User: The target is a DUF4286 domain-containing protein: MYIYNLTSVVSIEVQKQWLDWLKNEYALSIKNKGQIDEIRVFKILNLEKEHTYAIHHQTSSPQNLMSFIQEDIPKIQAECFRKFSDKVLMFGTELKEIEL

The starting nanobody, numbered sequentially, is: QVQLQESGGGLVQAGGSLRLSCAASGYPVSRLITAWYRQAPGKEREFVAAIYLDGVTFYADSVKGRFTISRDNAKNTVYLQMNSLKPEDTAVYYCAAKLLLLGRLYTYWGQGTQVTVSS

Co-folded model of the target and the binder:
Amino acid sequence: MYIYNLTSVVSIEVQKQWLDWLKNEYALSIKNKGQIDEIRVFKILNLEKEHTYAIHHQTSSPQNLMSFIQEDIPKIQAECFRKFSDKVLMFGTELKEIEL
Amino acid sequence: QVQLQESGGGLVQAGGSLRLSCAASGYPVSRLITAWYRQAPGKEREFVAAIYLDGVTFYADSVKGRFTISRDNAKNTVYLQMNSLKPEDTAVYYCAAKLLLLGRLYTYWGQGTQVTVSS
Repeated sequence: MYIYNLTSVVSIEVQKQWLDWLKNEYALSIKNKGQIDEIRVFKILNLEKEHTYAIHHQTSSPQNLMSFIQEDIPKIQAECFRKFSDKVLMFGTELKEIEL
Repeated sequence: QVQLQESGGGLVQAGGSLRLSCAASGYPVSRLITAWYRQAPGKEREFVAAIYLDGVTFYADSVKGRFTISRDNAKNTVYLQMNSLKPEDTAVYYCAAKLLLLGRLYTYWGQGTQVTVSS
């Protein structure tokens, strides 16, 4: 199992618009390409000041993960910047599941 | 503790060029979002350019095509190449580094460097 995680720090002044964008545009556009099997969004708890979210893009295919990073992530970052400027900052991490 | 030192500011005639440097210490710039902001007298600080961990860059519309942000990981330094300078580019330019640790965002600022563009 592979995940591309986008940790997103979101300013309070754009938080509603950013969540609306995720719900109404983001998840649908990614799933329509068929490279990502599941998308989950988590709010990071117990932060005093920050509104930080983790967006997990899940796939079983390492090839689909690479294509997503190369083709979709730059478009996602550009669209997010166009809409929200520096009020939303995204930090990406590639993850592989380790069996216990 | 990330520390940032800007340099390269000065007086330049309109149409000229300057290169600003932001030397970082205490953390590798390859793991930071680094950005340039500027503040003219009596105005709010405004975004100029940013470079993300993966090397993707973004620019304010007012500087697009004239300014270029870049990063040298070996020197732990971020640059702002400013071409075709205009009097309205006159400002104090600040480097900012943004570090994400365990969901918390830490922002570090340099002291600023003055850029003055004469007509």

Advisor: Every structure and binding outcome here is predicted rather than measured.

User: Binder Y52 grazes the target, F58 packs against target Q77, A78 and F81, and L105 against target V9, L89 and F91. What's the likely effect of Y52E/F58G/L105H?

Advisor: Likely a large loss in predicted binding, so the starting design remains the parent. No reliable pose emerges. Removing so much nonpolar surface may be responsible, but no single mutation can be blamed.

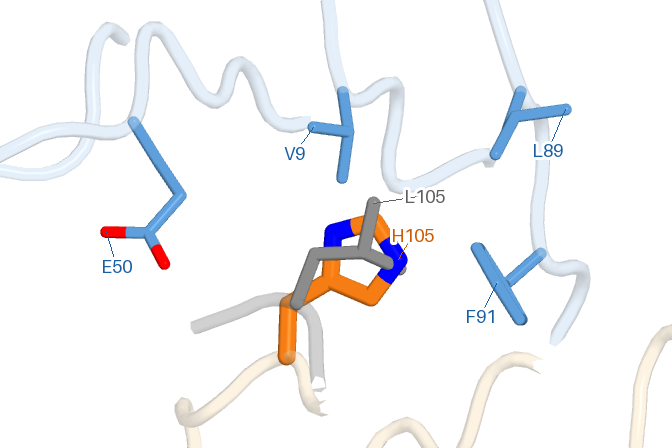
L105H overlaid on the parent's pose, with the old side chain gray, the new one orange, and target V9, E50, L89 and F91 blue. Throughout, dashed lines are the polar contacts of just the one model drawn; the text counts only contacts that most of the models share.

User: In CDR2, V56 only brushes target Q77. Do you estimate that V56L improves, impairs or maintains binding?

Advisor: It is predicted to improve binding, and this mutant becomes the parent. L56 rests against target P74 and Q77, suggesting that the longer side chain reaches a helix that valine falls just short of.

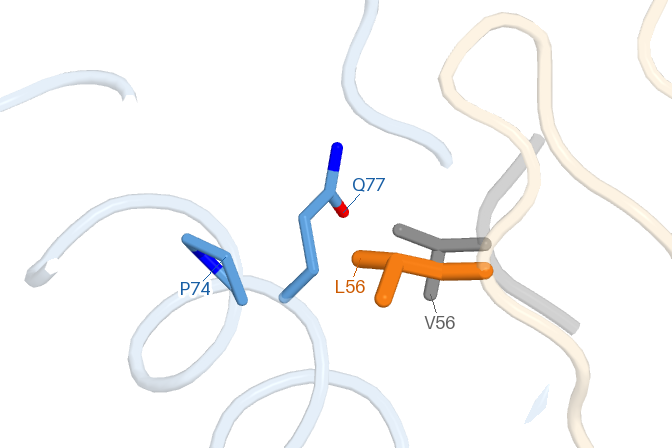
V56L beside target P74 and Q77.

User: Binder F58 covers that helix, while CDR3's K98 meets target L89 and L105 meets target V9, L89 and F91. Would F58V/K98M/L105H help or hurt?

Advisor: It is predicted to hurt badly. The pose shifts: V58 loses target F81, M98 adds target F81 and D86, and H105 gives up target L89 and F91 while hydrogen-bonding to target E50 and D86. Binder I33 and L53 also leave F91. The new contacts seem a poor exchange for that hydrophobic packing.

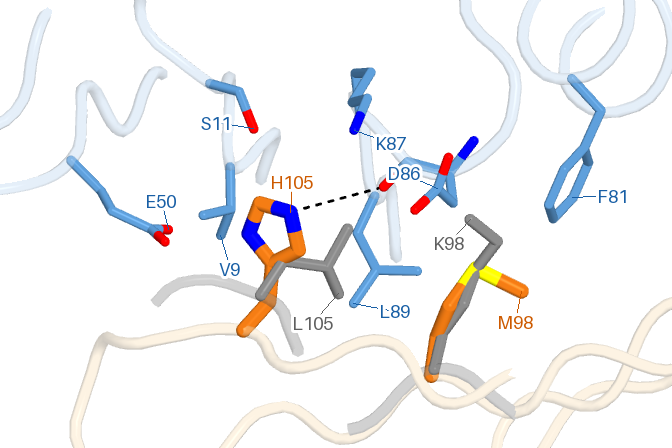
L105H and K98M near target V9, E50, F81, D86 and L89, with the parent overlaid on the new pose.

User: Binder L105 sits on target V9, L89 and F91. Is the L105W mutant a poorer binder than the parent?

Advisor: Yes, it is predicted to be far poorer, with no dependable pose. Tryptophan is hydrophobic too, so its bulky, rigid rings are the probable problem on these target strands.

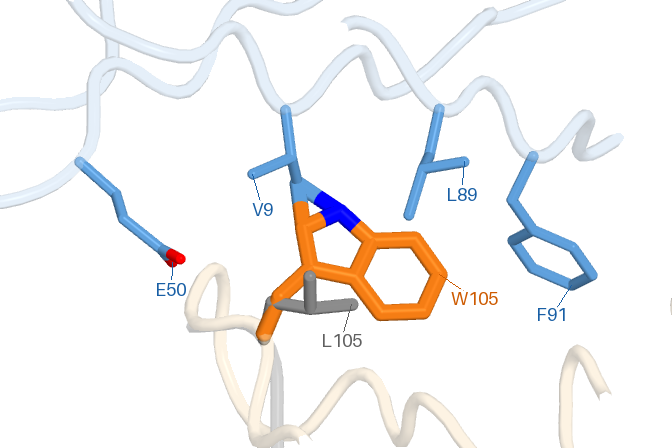
L105W with target V9, E50, L89 and F91.

User: Binder R104 touches target L47 and forms a salt bridge with target E50, while binder F58 and L105 cover the helix and strands. What's the likely effect of F58Y/R104Y/L105I?

Advisor: Likely a large loss in computed binding. The binder cannot be placed with confidence, so contacts offer no explanation, and even the two conservative swaps remain suspects.

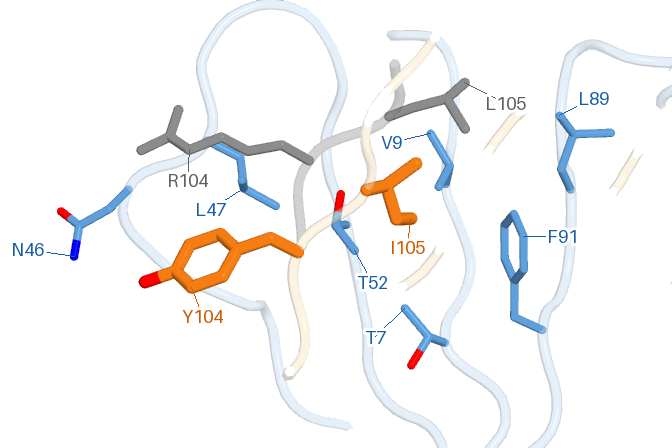
L105I and R104Y with target V9, L47, L89 and F91.

User: CDR1's I33 contacts target L89 and F91, CDR3's L100 contacts target T7 and F91, and binder F58 lies along the helix. Does I33L/F58I/L100I improve, impair or maintain binding?

Advisor: It is predicted to impair binding severely. I100 adds target V9, but L33 loses target L89, and I58 loses target Q77 and A78. All three stay hydrophobic, which suggests that shape matters here.

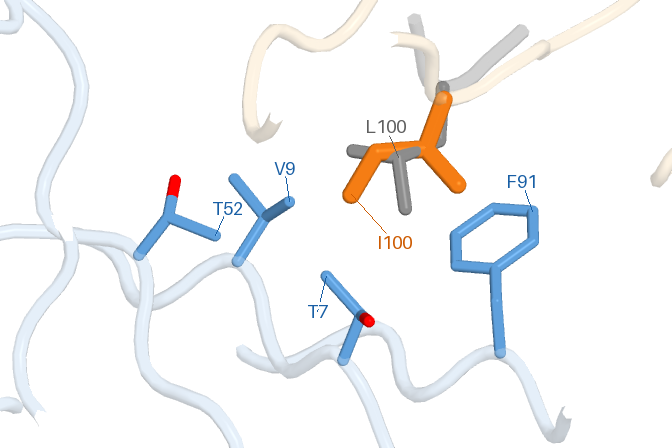
L100I among target T7, V9, T52 and F91.

User: In CDR2, Y52 now leans on target Q77 and L53 on target F91, with CDR3's L105 on the strands. Would Y52P/L53I/L105I help or hurt?

Advisor: It is expected to hurt greatly. In a shifted pose, P52 hardly reaches the target, I53 keeps its contact, and I105 trades target L89 and F91 for E50. Proline may reshape CDR2, and isoleucine's branch near the backbone may fit the strands poorly.

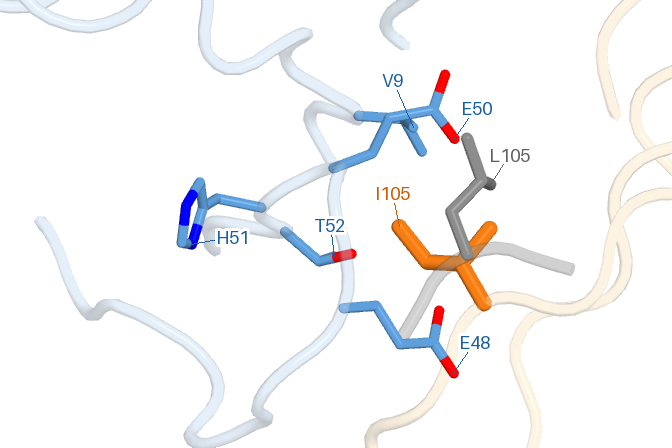
L105I near target V9, E50 and T52, with the parent overlaid on the new pose.

User: Take binder Y52 alone, against target Q77. Is Y52R a poorer binder than the parent?

Advisor: Yes, much poorer by prediction. R52 hydrogen-bonds to target Q77 instead of packing against it, and binder R104 stops packing against target E50. A flexible, charged chain apparently cannot replace the ring, though these small contact changes hardly explain so large a drop.

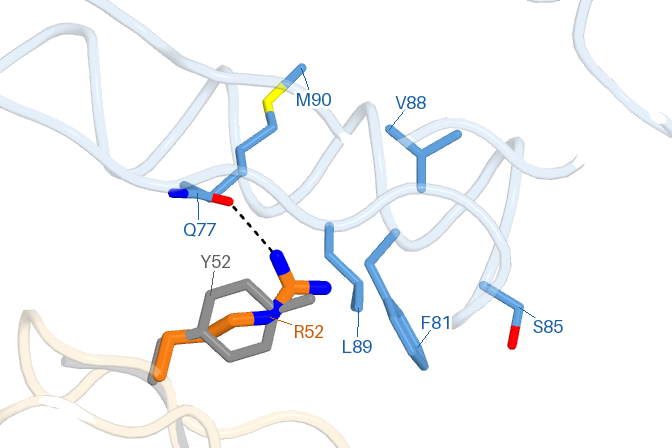
Y52R with target Q77, F81, V88 and M90.

User: Binder I33 and L105 share target L89 and F91, and CDR2's Y59 skims target F81. What's the likely effect of I33T/Y59K/L105I?

Advisor: Likely a steep loss in modelled binding, with no trustworthy pose. Altering two residues over the same hydrophobic patch, one of them to polar threonine, is a plausible cause.

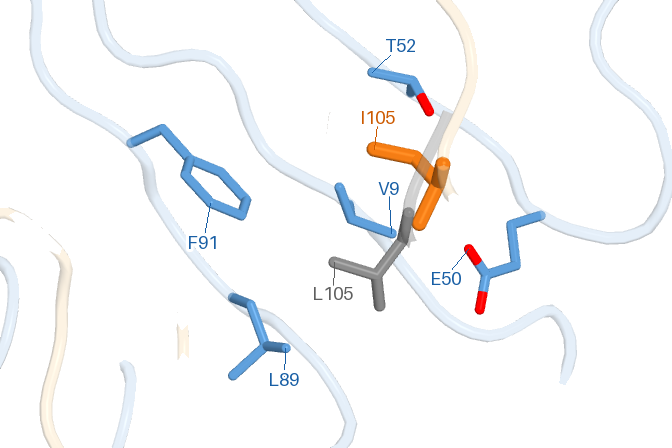
L105I with target V9, L89 and F91.

User: CDR2's D54 grazes target I73. In CDR3, L102 grazes target L47, and G103's backbone hydrogen-bonds to target T52. Does D54N/L102G/G103Y improve, impair or maintain binding?

Advisor: It is expected to improve binding, making this the new parent. N54 hydrogen-bonds to target Q77, G102 has no lasting contact, and Y103 keeps the backbone bond while packing against target T7, I44 and T52. Framework Y37 also gains packing against target D86. The neutral amide, the added ring or a more flexible loop could each contribute.

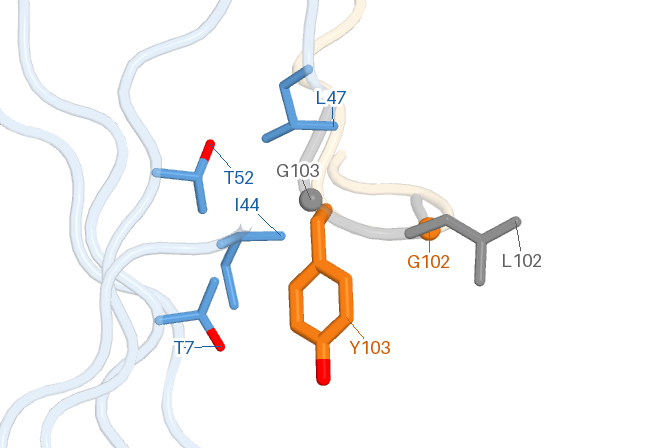
G103Y and L102G with target T7, I44, L47 and T52.

User: Binder R104 still touches target L47 and pairs with the charge of target E50. Would R104S help or hurt?

Advisor: Neither, really, according to the prediction, so the parent stays. Serine scarcely reaches either residue, but binder Y103 picks up target L47, and L105's backbone bonds to target E50. The salt bridge looks dispensable, as is common where water competes for the charges.

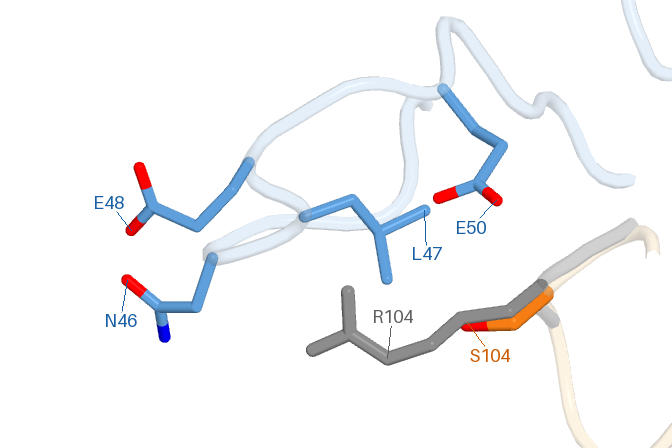
R104S near target N46, L47, E48 and E50.

User: Binder Y52 meets target Q77, L53 meets target F91, and R104 meets target L47 and E50. Is Y52W/L53F/R104Y a poorer binder than the parent?

Advisor: Yes, it is modelled as poorer. W52 adds target L89 and M90, F53 also reaches M90, and Y104 keeps its packing without the salt bridge. Elsewhere, framework F47 loses target D86 and binder Y103 loses target T7. The larger rings may gain contacts at their neighbours' expense.

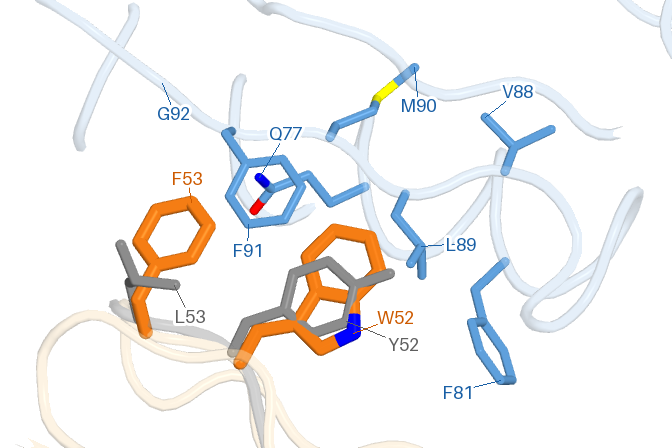
Y52W and L53F with target Q77, L89, M90 and F91.

User: CDR2's T57 has no regular partner, binder K98 touches target L89, and binder Y103 covers target T7, I44 and T52. What's the likely effect of T57P/K98Y/Y103G?

Advisor: Likely a gain in predicted binding, and all three are carried forward. P57 stays off the target, Y98 packs against target L89, and G103 keeps only its backbone bond. Binder Y52 gains target M90, R104 bonds to target N46's backbone, and L105's backbone bonds to target E50. Tyrosine may suit nonpolar L89 better than lysine does, and proline may steady CDR2. The ring at 103 appears unnecessary in this combination.

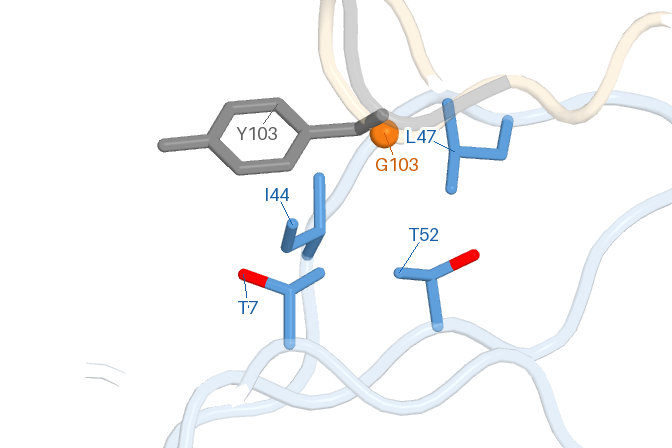
Y103G with target T7, I44, L47 and T52.

User: Binder Y52 now touches target Q77 and M90 and bonds to target V88's backbone. Binder L56 meets target P74, and L100 meets target T7 and F91. Does Y52L/L56K/L100I improve, impair or maintain binding?

Advisor: It is expected to impair binding sharply. L52 retains only target Q77, K56 keeps target P74, and I100 adds target V9, while binder L105 loses target F91. Leucine lacks tyrosine's hydrogen-bonding hydroxyl, and I100 may crowd L105, so either could contribute.

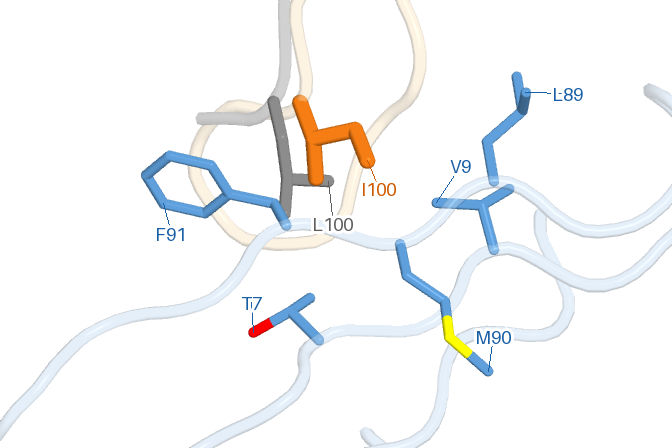
L100I with target T7, V9, L89 and F91.

User: Binder R104 bonds to target N46 and lies against target L47 and E50. Would R104N help or hurt?

Advisor: Neither, really: predicted binding is about the same, and the parent is kept. N104 only brushes target L47 and E50, and binder L105 loses its backbone bond to E50. As with serine, this suggests that arginine's contacts with this target loop add little.

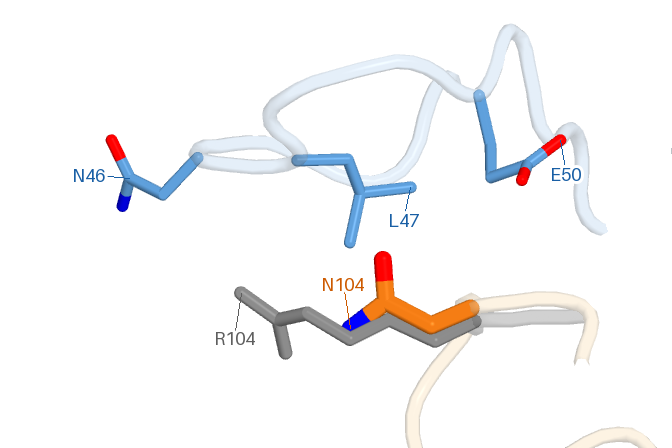
R104N beside target N46, L47 and E50.

User: Binder L56 rests on target P74, Y59 skims target F81, and R104 contacts target N46, L47 and E50. Is L56P/Y59I/R104K a poorer binder than the parent?

Advisor: Yes, it is expected to be far poorer. P56 keeps target P74, I59 has no stable contact, K104 keeps only target E50, and binder N54 loses its bond to target Q77. Since position 104 tolerates serine and asparagine, a distorted CDR2 seems the likelier cause.

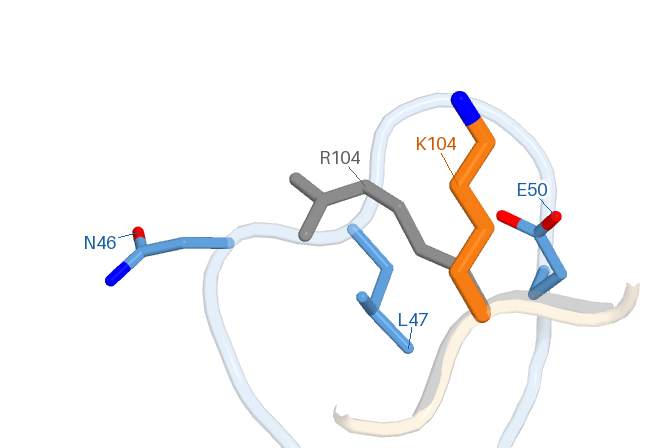
R104K beside target N46, L47 and E50.

User: Which design comes out best overall?

Advisor: D54N/V56L/T57P/K98Y/L102G, predicted to bind far better than the start, with a confidently modelled interface: QVQLQESGGGLVQAGGSLRLSCAASGYPVSRLITAWYRQAPGKEREFVAAIYLNGLPFYADSVKGRFTISRDNAKNTVYLQMNSLKPEDTAVYYCAAYLLLGGRLYTYWGQGTQVTVSS

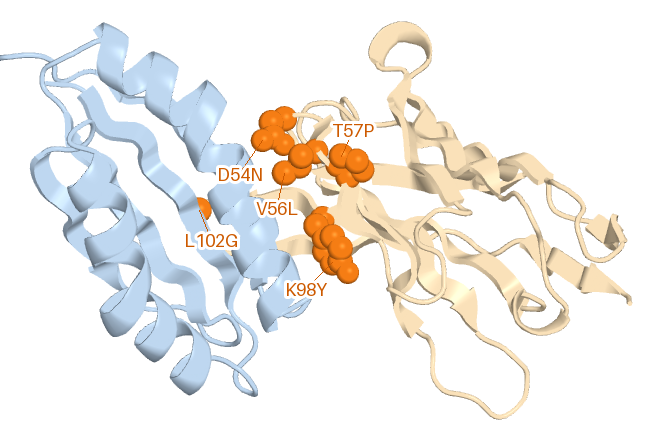
The final complex, with the target pale blue, the binder pale orange and side chains that differ from the start as orange spheres.

User: What does this target want from a binder?

Advisor: The predictions favor closely fitting hydrophobic side chains over target V9, L89 and F91, supplied by binder I33, L53, Y98, L100 and L105. Along the target helix from P74 to F81, they favor binder L56 for reach, aromatic Y52 and F58 for packing, and N54 for a hydrogen bond. Framework Y37 and F47 add contacts to target D86. Among the gains, only V56L is isolated; the others arrive in groups.

Binder position 104 accepts small polar residues, and 103 can stay glycine. The predictions argue most directly against tryptophan at 105 and arginine at 52. Every mutant that replaces binder Y52, F58 or L105 fares worse, though mostly alongside other mutations, so preserving those shapes looks safer than adding bulk or exchanging packing for polar contacts.